# Side-chain replacements in a minibinder for a DUF2948 protein

The target is a DUF2948 family protein from Alphaproteobacteria, or possibly one domain of it. Its binding site spans helix, strand and loop surfaces, where hydrophobic patches lie among acidic side chains.

Target sequence: MTKGLKLKAQDKDDLTIISAYLQDAITIVADFNFNPNTRIFATMLNRYLWEEHKNSTNKDGKRSCQRIRTGFHFENIIRVSSYNFSHKDKQRVLELLVIDTKVLVNGNVAIDFIFAGDEVIRLEAELIEASMQDIGKPYPAACHPKHKVLDNLTE

Starting minibinder, 92 residues: NFFEDLFRDLERMDFDVDSRESRERALEEFREIQRKYLFEFIREGYRRYGESSRFYRLLRRLYRYFLAFFRAIREGRDLRETLRRIREEYDQ

Backbone model:
Amino acid sequence: MTKGLKLKAQDKDDLTIISAYLQDAITIVADFNFNPNTRIFATMLNRYLWEEHKNSTNKDGKRSCQRIRTGFHFENIIRVSSYNFSHKDKQRVLELLVIDTKVLVNGNVAIDFIFAGDEVIRLEAELIEASMQDIGKPYPAACHPKHKVLDNLTE
Amino acid sequence: NFFEDLFRDLERMDFDVDSRESRERALEEFREIQRKYLFEFIREGYRRYGESSRFYRLLRRLYRYFLAFFRAIREGRDLRETLRRIREEYDQ
């Protein structure tokens, strides 16, 4: 009985919960989209399934490591900025560490997606309004991400 | 207890984060600790409390400590001082 998570956030505390469930989530640059006319920032991530804890994992001495595809979007986004990577690098893999917020001098909220390679995507919003929803079924995944940045994909 | 075990593992980290290389190594070590305790918290916390307000309140507290330590590593701050502040907040 695997119903995916569906979470909404209307403030910083709600977003902290989403950030915890999205720790180690993997995406690519190409999966980010911002429509300035609708003010919607959207992405698709492959989140690690932290809530799964079947006893078979403990019985075998092996961890059960799974991921699930997750849609995540924010409304009321005024501006999107990126740091330490190029939007043209469409196939760049990003691994989410944390979503952090701060109040800007103008009273707006900055929502920072901070990734393992020191990449940052900053959303500026007048208020927090976000939705996260799992899509499809969980699938097996490596228990910890690959570390070597120098391993290039050939072909 | 869960939080005392977390603080003990954090105390064992190499607190020298003066260079980019040392901060990257500290961050990777911290991420292994994060994964361990987040997994343990969600597994045991869900079993004990379900999807209750207490479960989410405790998860938020855990993640605030993670965020404080993460920021300290990334900014090259004094990690011993950061852990001391986190421990003091927890004890209150």

Initially, binder helix 2 pairs Arg31 and Arg35 with target Asp24 and Glu95, and sets hydrophobic side chains against Trp50 in a target loop. Binder helix 3 covers the target's helical residues Ile17 and Ala20 and its strand residues Val98, Asp100 and Ile114.

All structures and binding effects here come from computation, not experiment. Each candidate is made from, and compared with, the best design so far, called the baseline.

## 1. p.Ile42Phe

Against the target, the p.Ile42Phe variant is predicted to perform far better than the baseline. On binder helix 2, Ile42 rests against target Trp50 and Glu51. Phenylalanine keeps these partners and also reaches target Tyr21, while binder Phe39 gains contact with target His53. The larger, flat ring probably fills this aromatic patch more fully. This candidate becomes the baseline.

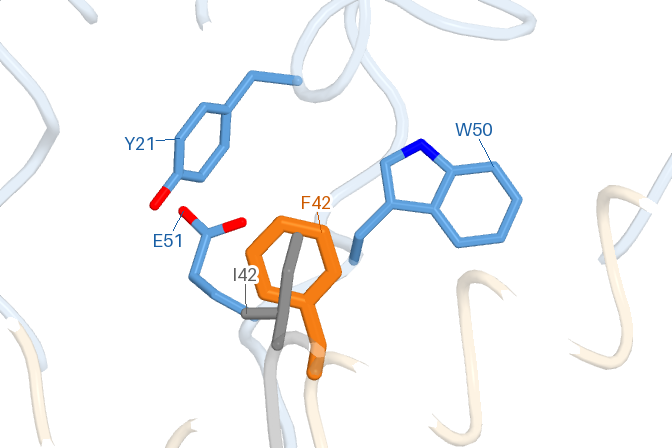
The p.Ile42Phe site, with the old side chain gray, the new one orange, and target Tyr21, Trp50 and Glu51 blue. The close-ups each come from a single predicted structure, whose polar contacts are dashed; the discussion ignores those that don't recur across predictions.

## 2. p.Leu67Lys

Carrying p.Leu67Lys, the modelled complex appears far less stable than the baseline. Leu67, on binder helix 3, lies against target Asp100. Lysine forms a salt bridge with that aspartate and touches target Val98, but the binder shifts and its Arg35 loses the bridge to target Glu95. A locally attractive charge pair may thus carry a cost elsewhere. Leucine stays.

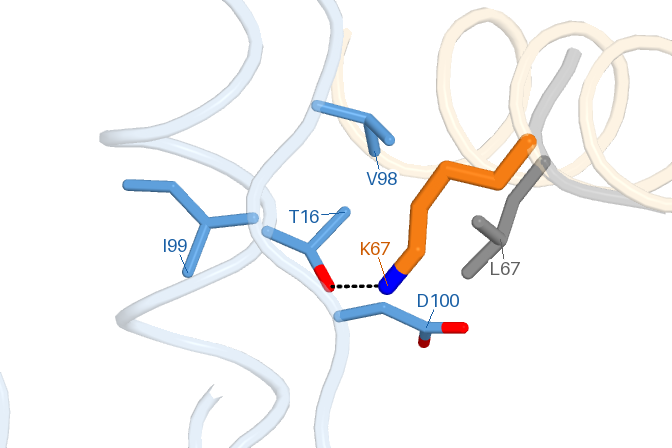
The p.Leu67Lys site with target Thr16, Val98, Ile99 and Asp100.

## 3. p.Arg35Pro/p.Arg74Lys

Variant p.Arg35Pro/p.Arg74Lys is predicted to be a severely compromised binder. Pro35, in binder helix 2, still meets target Trp50 but loses arginine's salt bridges to target Asp24 and Glu95. On helix 3, Lys74 preserves the bridge to target Asp118 but gives up contact with target Ile114. The binder also shifts. Lost charge pairing and proline's tendency to disrupt helices are plausible causes, though neither replacement is tested alone. Neither is kept.

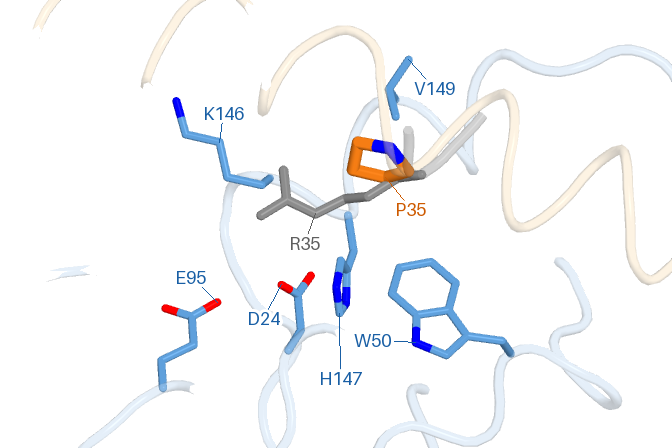
The p.Arg35Pro site with nearby target residues, including Asp24, Trp50 and Glu95.

## 4. p.Arg35Asn/p.Phe42Trp

Here p.Arg35Asn/p.Phe42Trp sharply lowers predicted binding. Binder Asn35 touches target His144 in place of Asp24, Glu95 and Trp50. Binder Trp42 retains phenylalanine's partners, while binder Tyr63 loses its packing against target Ser19. Short, neutral asparagine cannot supply arginine's salt bridges, which may explain the decline, but tryptophan's bulk could also contribute. The baseline stands.

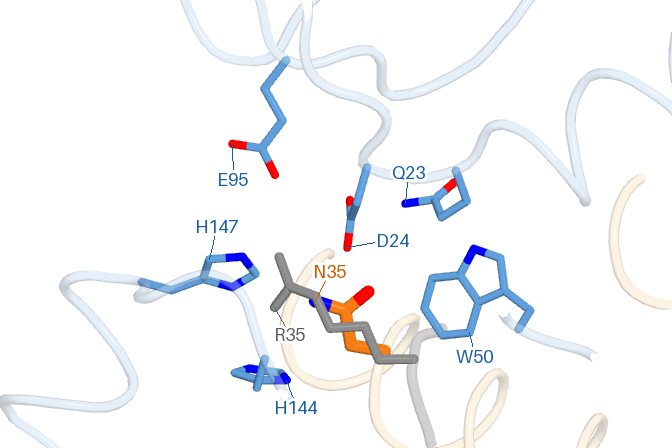
The p.Arg35Asn site with target residues including Asp24, Trp50, Glu95 and His144.

## 5. p.Leu59Trp

Against the baseline, p.Leu59Trp is expected to lose heavily on binding. Leu59, on binder helix 3, fits against Ile17 and Ala20 on the target's helical surface. The tryptophan variant cannot be placed reliably, so its contacts are unknown. The indole ring may simply be too large for the space between the helices. Leucine is retained.

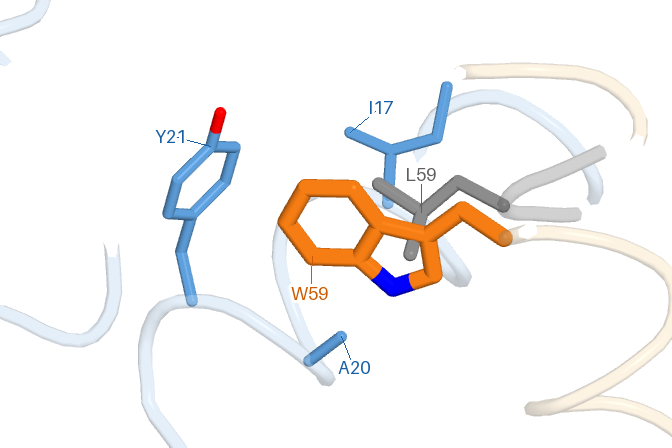
The p.Leu59Trp site with target Ile17, Ala20 and Tyr21.

## 6. p.Phe42Tyr/p.Arg60Ser

When introduced into this binder, p.Phe42Tyr/p.Arg60Ser greatly impairs computed binding. Binder Tyr42 keeps the ring's contacts and adds a hydrogen bond to the backbone of target Ala20. On helix 3, Arg60 lies against target Asp13 and Ile17, which serine only grazes. Binder Tyr56 and Leu59 gain contact with target Tyr21, but Leu59 leaves target Ile17 and binder Arg74 leaves target Ile114.

Thinner packing around target Ile17 or the cost of burying a hydroxyl could outweigh the new bond. Both replacements are dropped.

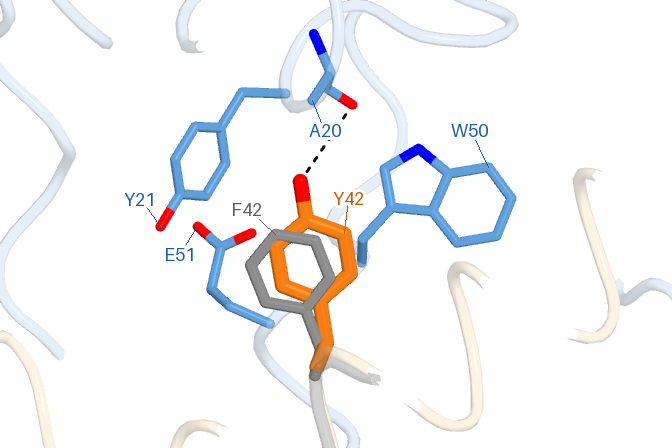
The p.Phe42Tyr site with target Ala20, Tyr21, Trp50 and Glu51.

## 7. p.Arg47Gln

The p.Arg47Gln variant is predicted to perform worse against the target than the baseline does. Neither side chain at this binder helix 2 position contacts the target consistently. Binder Tyr63 loses contact with target Thr16, but the contacts offer no direct explanation for the result. Arg47 stays.

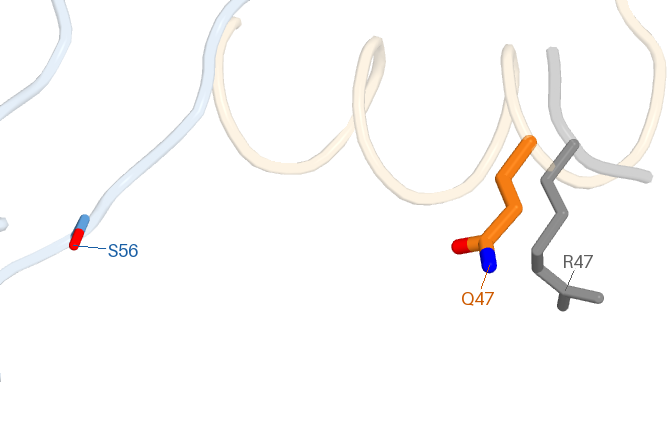
The p.Arg47Gln site with target Ser56.

## 8. p.Phe39Gly/p.Tyr46Gln

With p.Phe39Gly/p.Tyr46Gln, the modelled complex appears more stable than the baseline. Both positions lie on binder helix 2. Phe39 leans on target His53, whereas glycine only brushes that residue and target Trp50. Binder Gln46 settles against target Glu51, where tyrosine has no lasting partner. The gain could come from the new contact, from less bulk beside the target loop, or from both. The pair is carried into the new baseline.

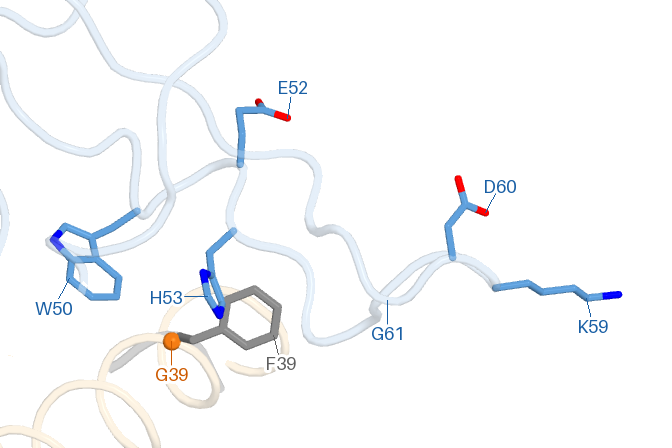
The p.Phe39Gly site with target residues including Trp50, Glu52 and His53.

## 9. p.Arg43Glu/p.Leu67Lys

Variant p.Arg43Glu/p.Leu67Lys behaves in the prediction as a compromised binder. On binder helix 2, Arg43 skims target His53 and Asn55, while glutamate rests against target His53 and Lys54. Binder Lys67 adds a salt bridge to leucine's contact with target Asp100, touches target Val98 and hydrogen-bonds to target Thr16. Binder Tyr56 also reaches target Tyr21. These added contacts do not explain the decline, and the baseline is unchanged.

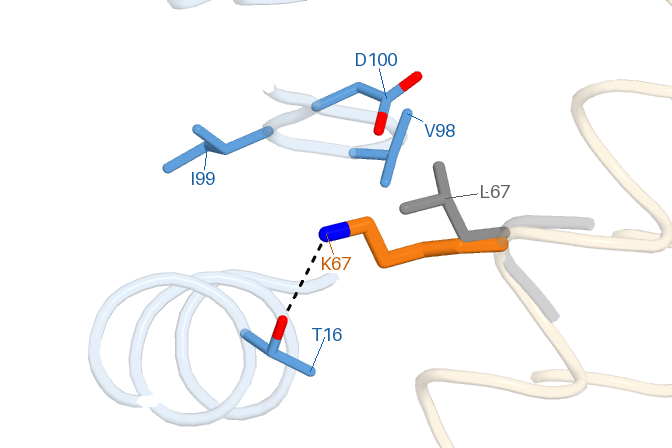
The p.Leu67Lys replacement beside target Thr16, Val98, Ile99 and Asp100.

## 10. p.Leu67Lys

Here p.Leu67Lys, alone on the current baseline, lowers predicted binding. Lysine trades leucine's contact with target Asp100 for one with target Val98 and a hydrogen bond to target Thr16. These may not repay the cost of stripping water from a charged group. Lysine alone could therefore account for the previous candidate's loss, and it is not kept.

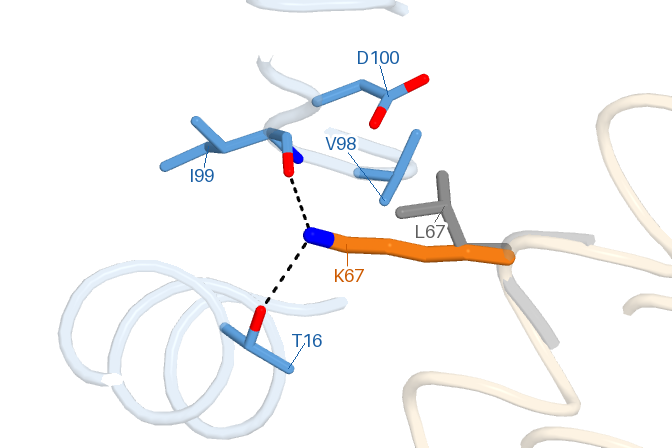
Target Thr16, Val98, Ile99 and Asp100 around p.Leu67Lys.

## 11. p.Arg43Glu

Against the baseline, p.Arg43Glu is expected to tie on binding. Glutamate again exchanges arginine's glancing contacts for closer ones with target His53 and Lys54, without a salt bridge. Tolerance of a charge reversal suggests that this position contributes little, and supports blaming lysine in candidate 9. The binder keeps Arg43.

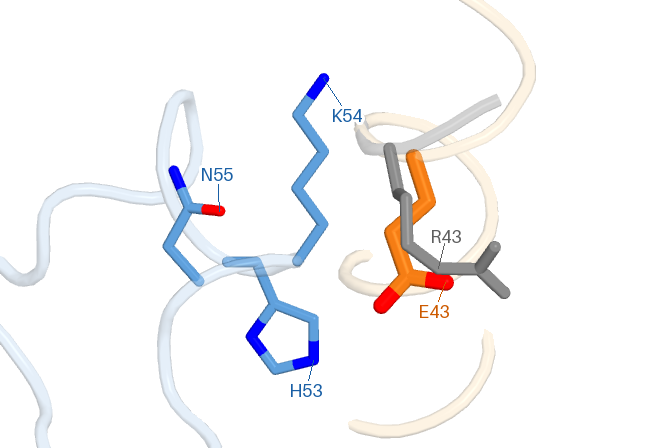
The p.Arg43Glu site with target His53, Lys54 and Asn55.

## 12. p.Arg35Lys

Introduced into this binder, p.Arg35Lys impairs predicted binding. In the baseline, Arg35 bridges to target Asp24 and Glu95, lies against target Trp50 and His144, and hydrogen-bonds to that histidine. Lysine retains only the tryptophan contact, and binder Gln34 loses its packing against target Gln23. Positive charge alone seems insufficient: arginine's broad guanidinium group can engage several partners at once. Arginine stays.

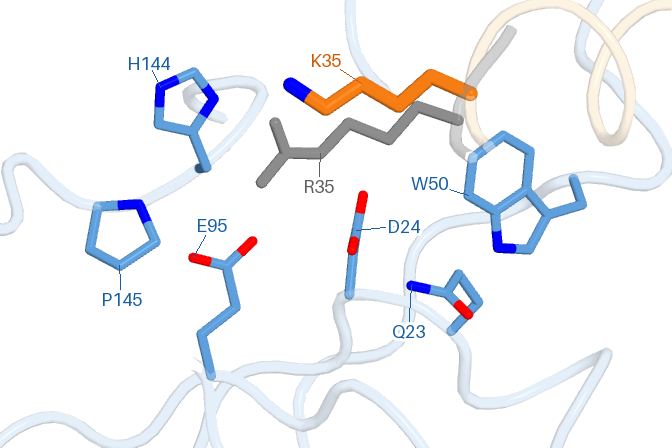
The p.Arg35Lys site with target residues including Gln23, Asp24, Trp50, Glu95 and His144.

## 13. p.Leu67Lys/p.Phe70Leu

Against the target, p.Leu67Lys/p.Phe70Leu is predicted to perform on par with the baseline. Binder Lys67 keeps contact with target Asp100 and hydrogen-bonds to target Thr16 and the backbone of target Ile99. A turn along helix 3, Leu70 retains phenylalanine's contacts with target Val98 and Ile114, but not Leu97. Binder Arg31 now reaches target Ala116, and binder Gln34 gains backbone-mediated hydrogen bonds with target Gln23 and Leu97.

The smaller neighbor may let lysine settle more comfortably, although p.Phe70Leu is not tested alone. The baseline remains.

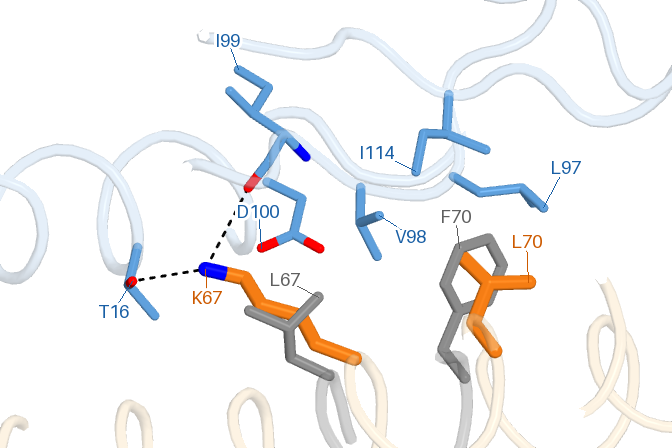
The p.Leu67Lys/p.Phe70Leu sites with target Thr16, Leu97, Val98, Ile99, Asp100 and Ile114.

## 14. p.Ser53Glu/p.Leu67Lys

Carrying p.Ser53Glu/p.Leu67Lys, the computed complex appears less stable than the baseline. Position 53 on binder helix 3 has no persistent target contact as serine or glutamate. Binder Lys67 again adds a salt bridge to target Asp100, a hydrogen bond to target Thr16 and contact with target Val98, while binder Gln34 loses its packing against target Gln23. The result resembles that of lysine alone, leaving glutamate's effect uncertain. Neither is adopted.

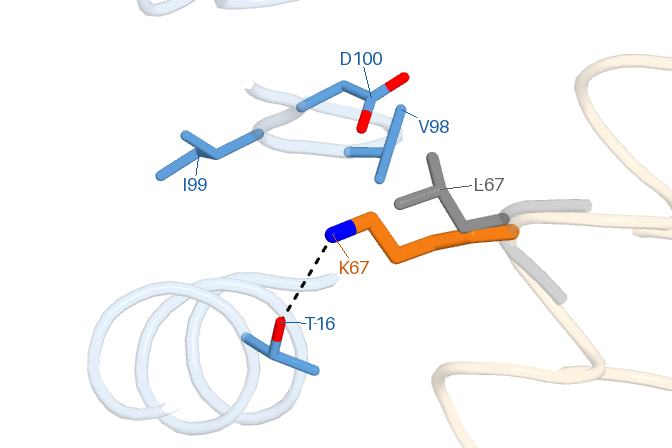
The p.Leu67Lys replacement facing target Thr16, Val98, Ile99 and Asp100.

## 15. p.Leu67Ile

Variant p.Leu67Ile is predicted to bind about as well as the baseline. Leucine rests on target Asp100, whereas isoleucine only grazes it and target Thr16, Val98 and Ile99. Binder Arg60 gains contact with target Thr16. Close packing at binder position 67 therefore seems dispensable. Leucine stays.

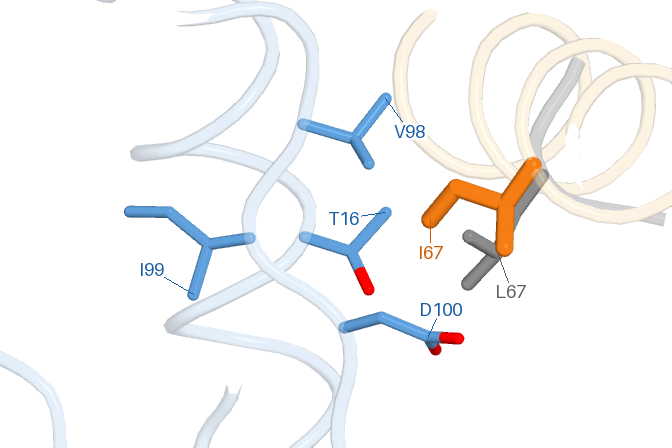
The p.Leu67Ile site with target Thr16, Val98, Ile99 and Asp100.

## What this target wants from a binder

The best design is candidate 8, which carries p.Phe39Gly/p.Ile42Phe/p.Tyr46Gln. It is predicted to bind far better than the start, with a confidently modelled interface.

Final sequence: NFFEDLFRDLERMDFDVDSRESRERALEEFREIQRKYLGEFFREGQRRYGESSRFYRLLRRLYRYFLAFFRAIREGRDLRETLRRIREEYDQ

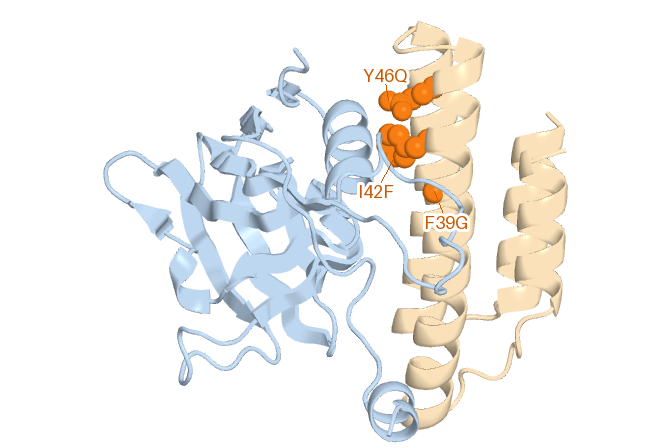
The final complex, with the target pale blue, the binder pale orange and the replaced side chains as orange spheres.

On binder helix 2, the predictions favor arginine at 35, facing target Asp24 and Glu95, and phenylalanine at 42, against target Tyr21 and Trp50. They also favor binder Gly39 and Gln46 as a pair, and Arg47 for reasons that remain unclear.

On helix 3, they favor a moderately sized hydrophobic side chain at 59, against target Ile17 and Ala20, and leucine or isoleucine at 67. Binder Arg31, Arg71 and Arg74 supply further salt bridges, and Leu38, Tyr56, Arg60, Tyr63 and Phe70 supply packing, though none is tested individually.

The predictions argue against replacing binder Arg35, even with lysine, and against tryptophan at 59. They disfavor lysine at 67 except alongside Leu70, where it only ties. Tyrosine or tryptophan at 42, serine at 60 and lysine at 74 occur only in losing pairs, so their own effects are unresolved. Overall, the predictions favor filling the target's aromatic patch while preserving the binder's existing arginine salt bridges.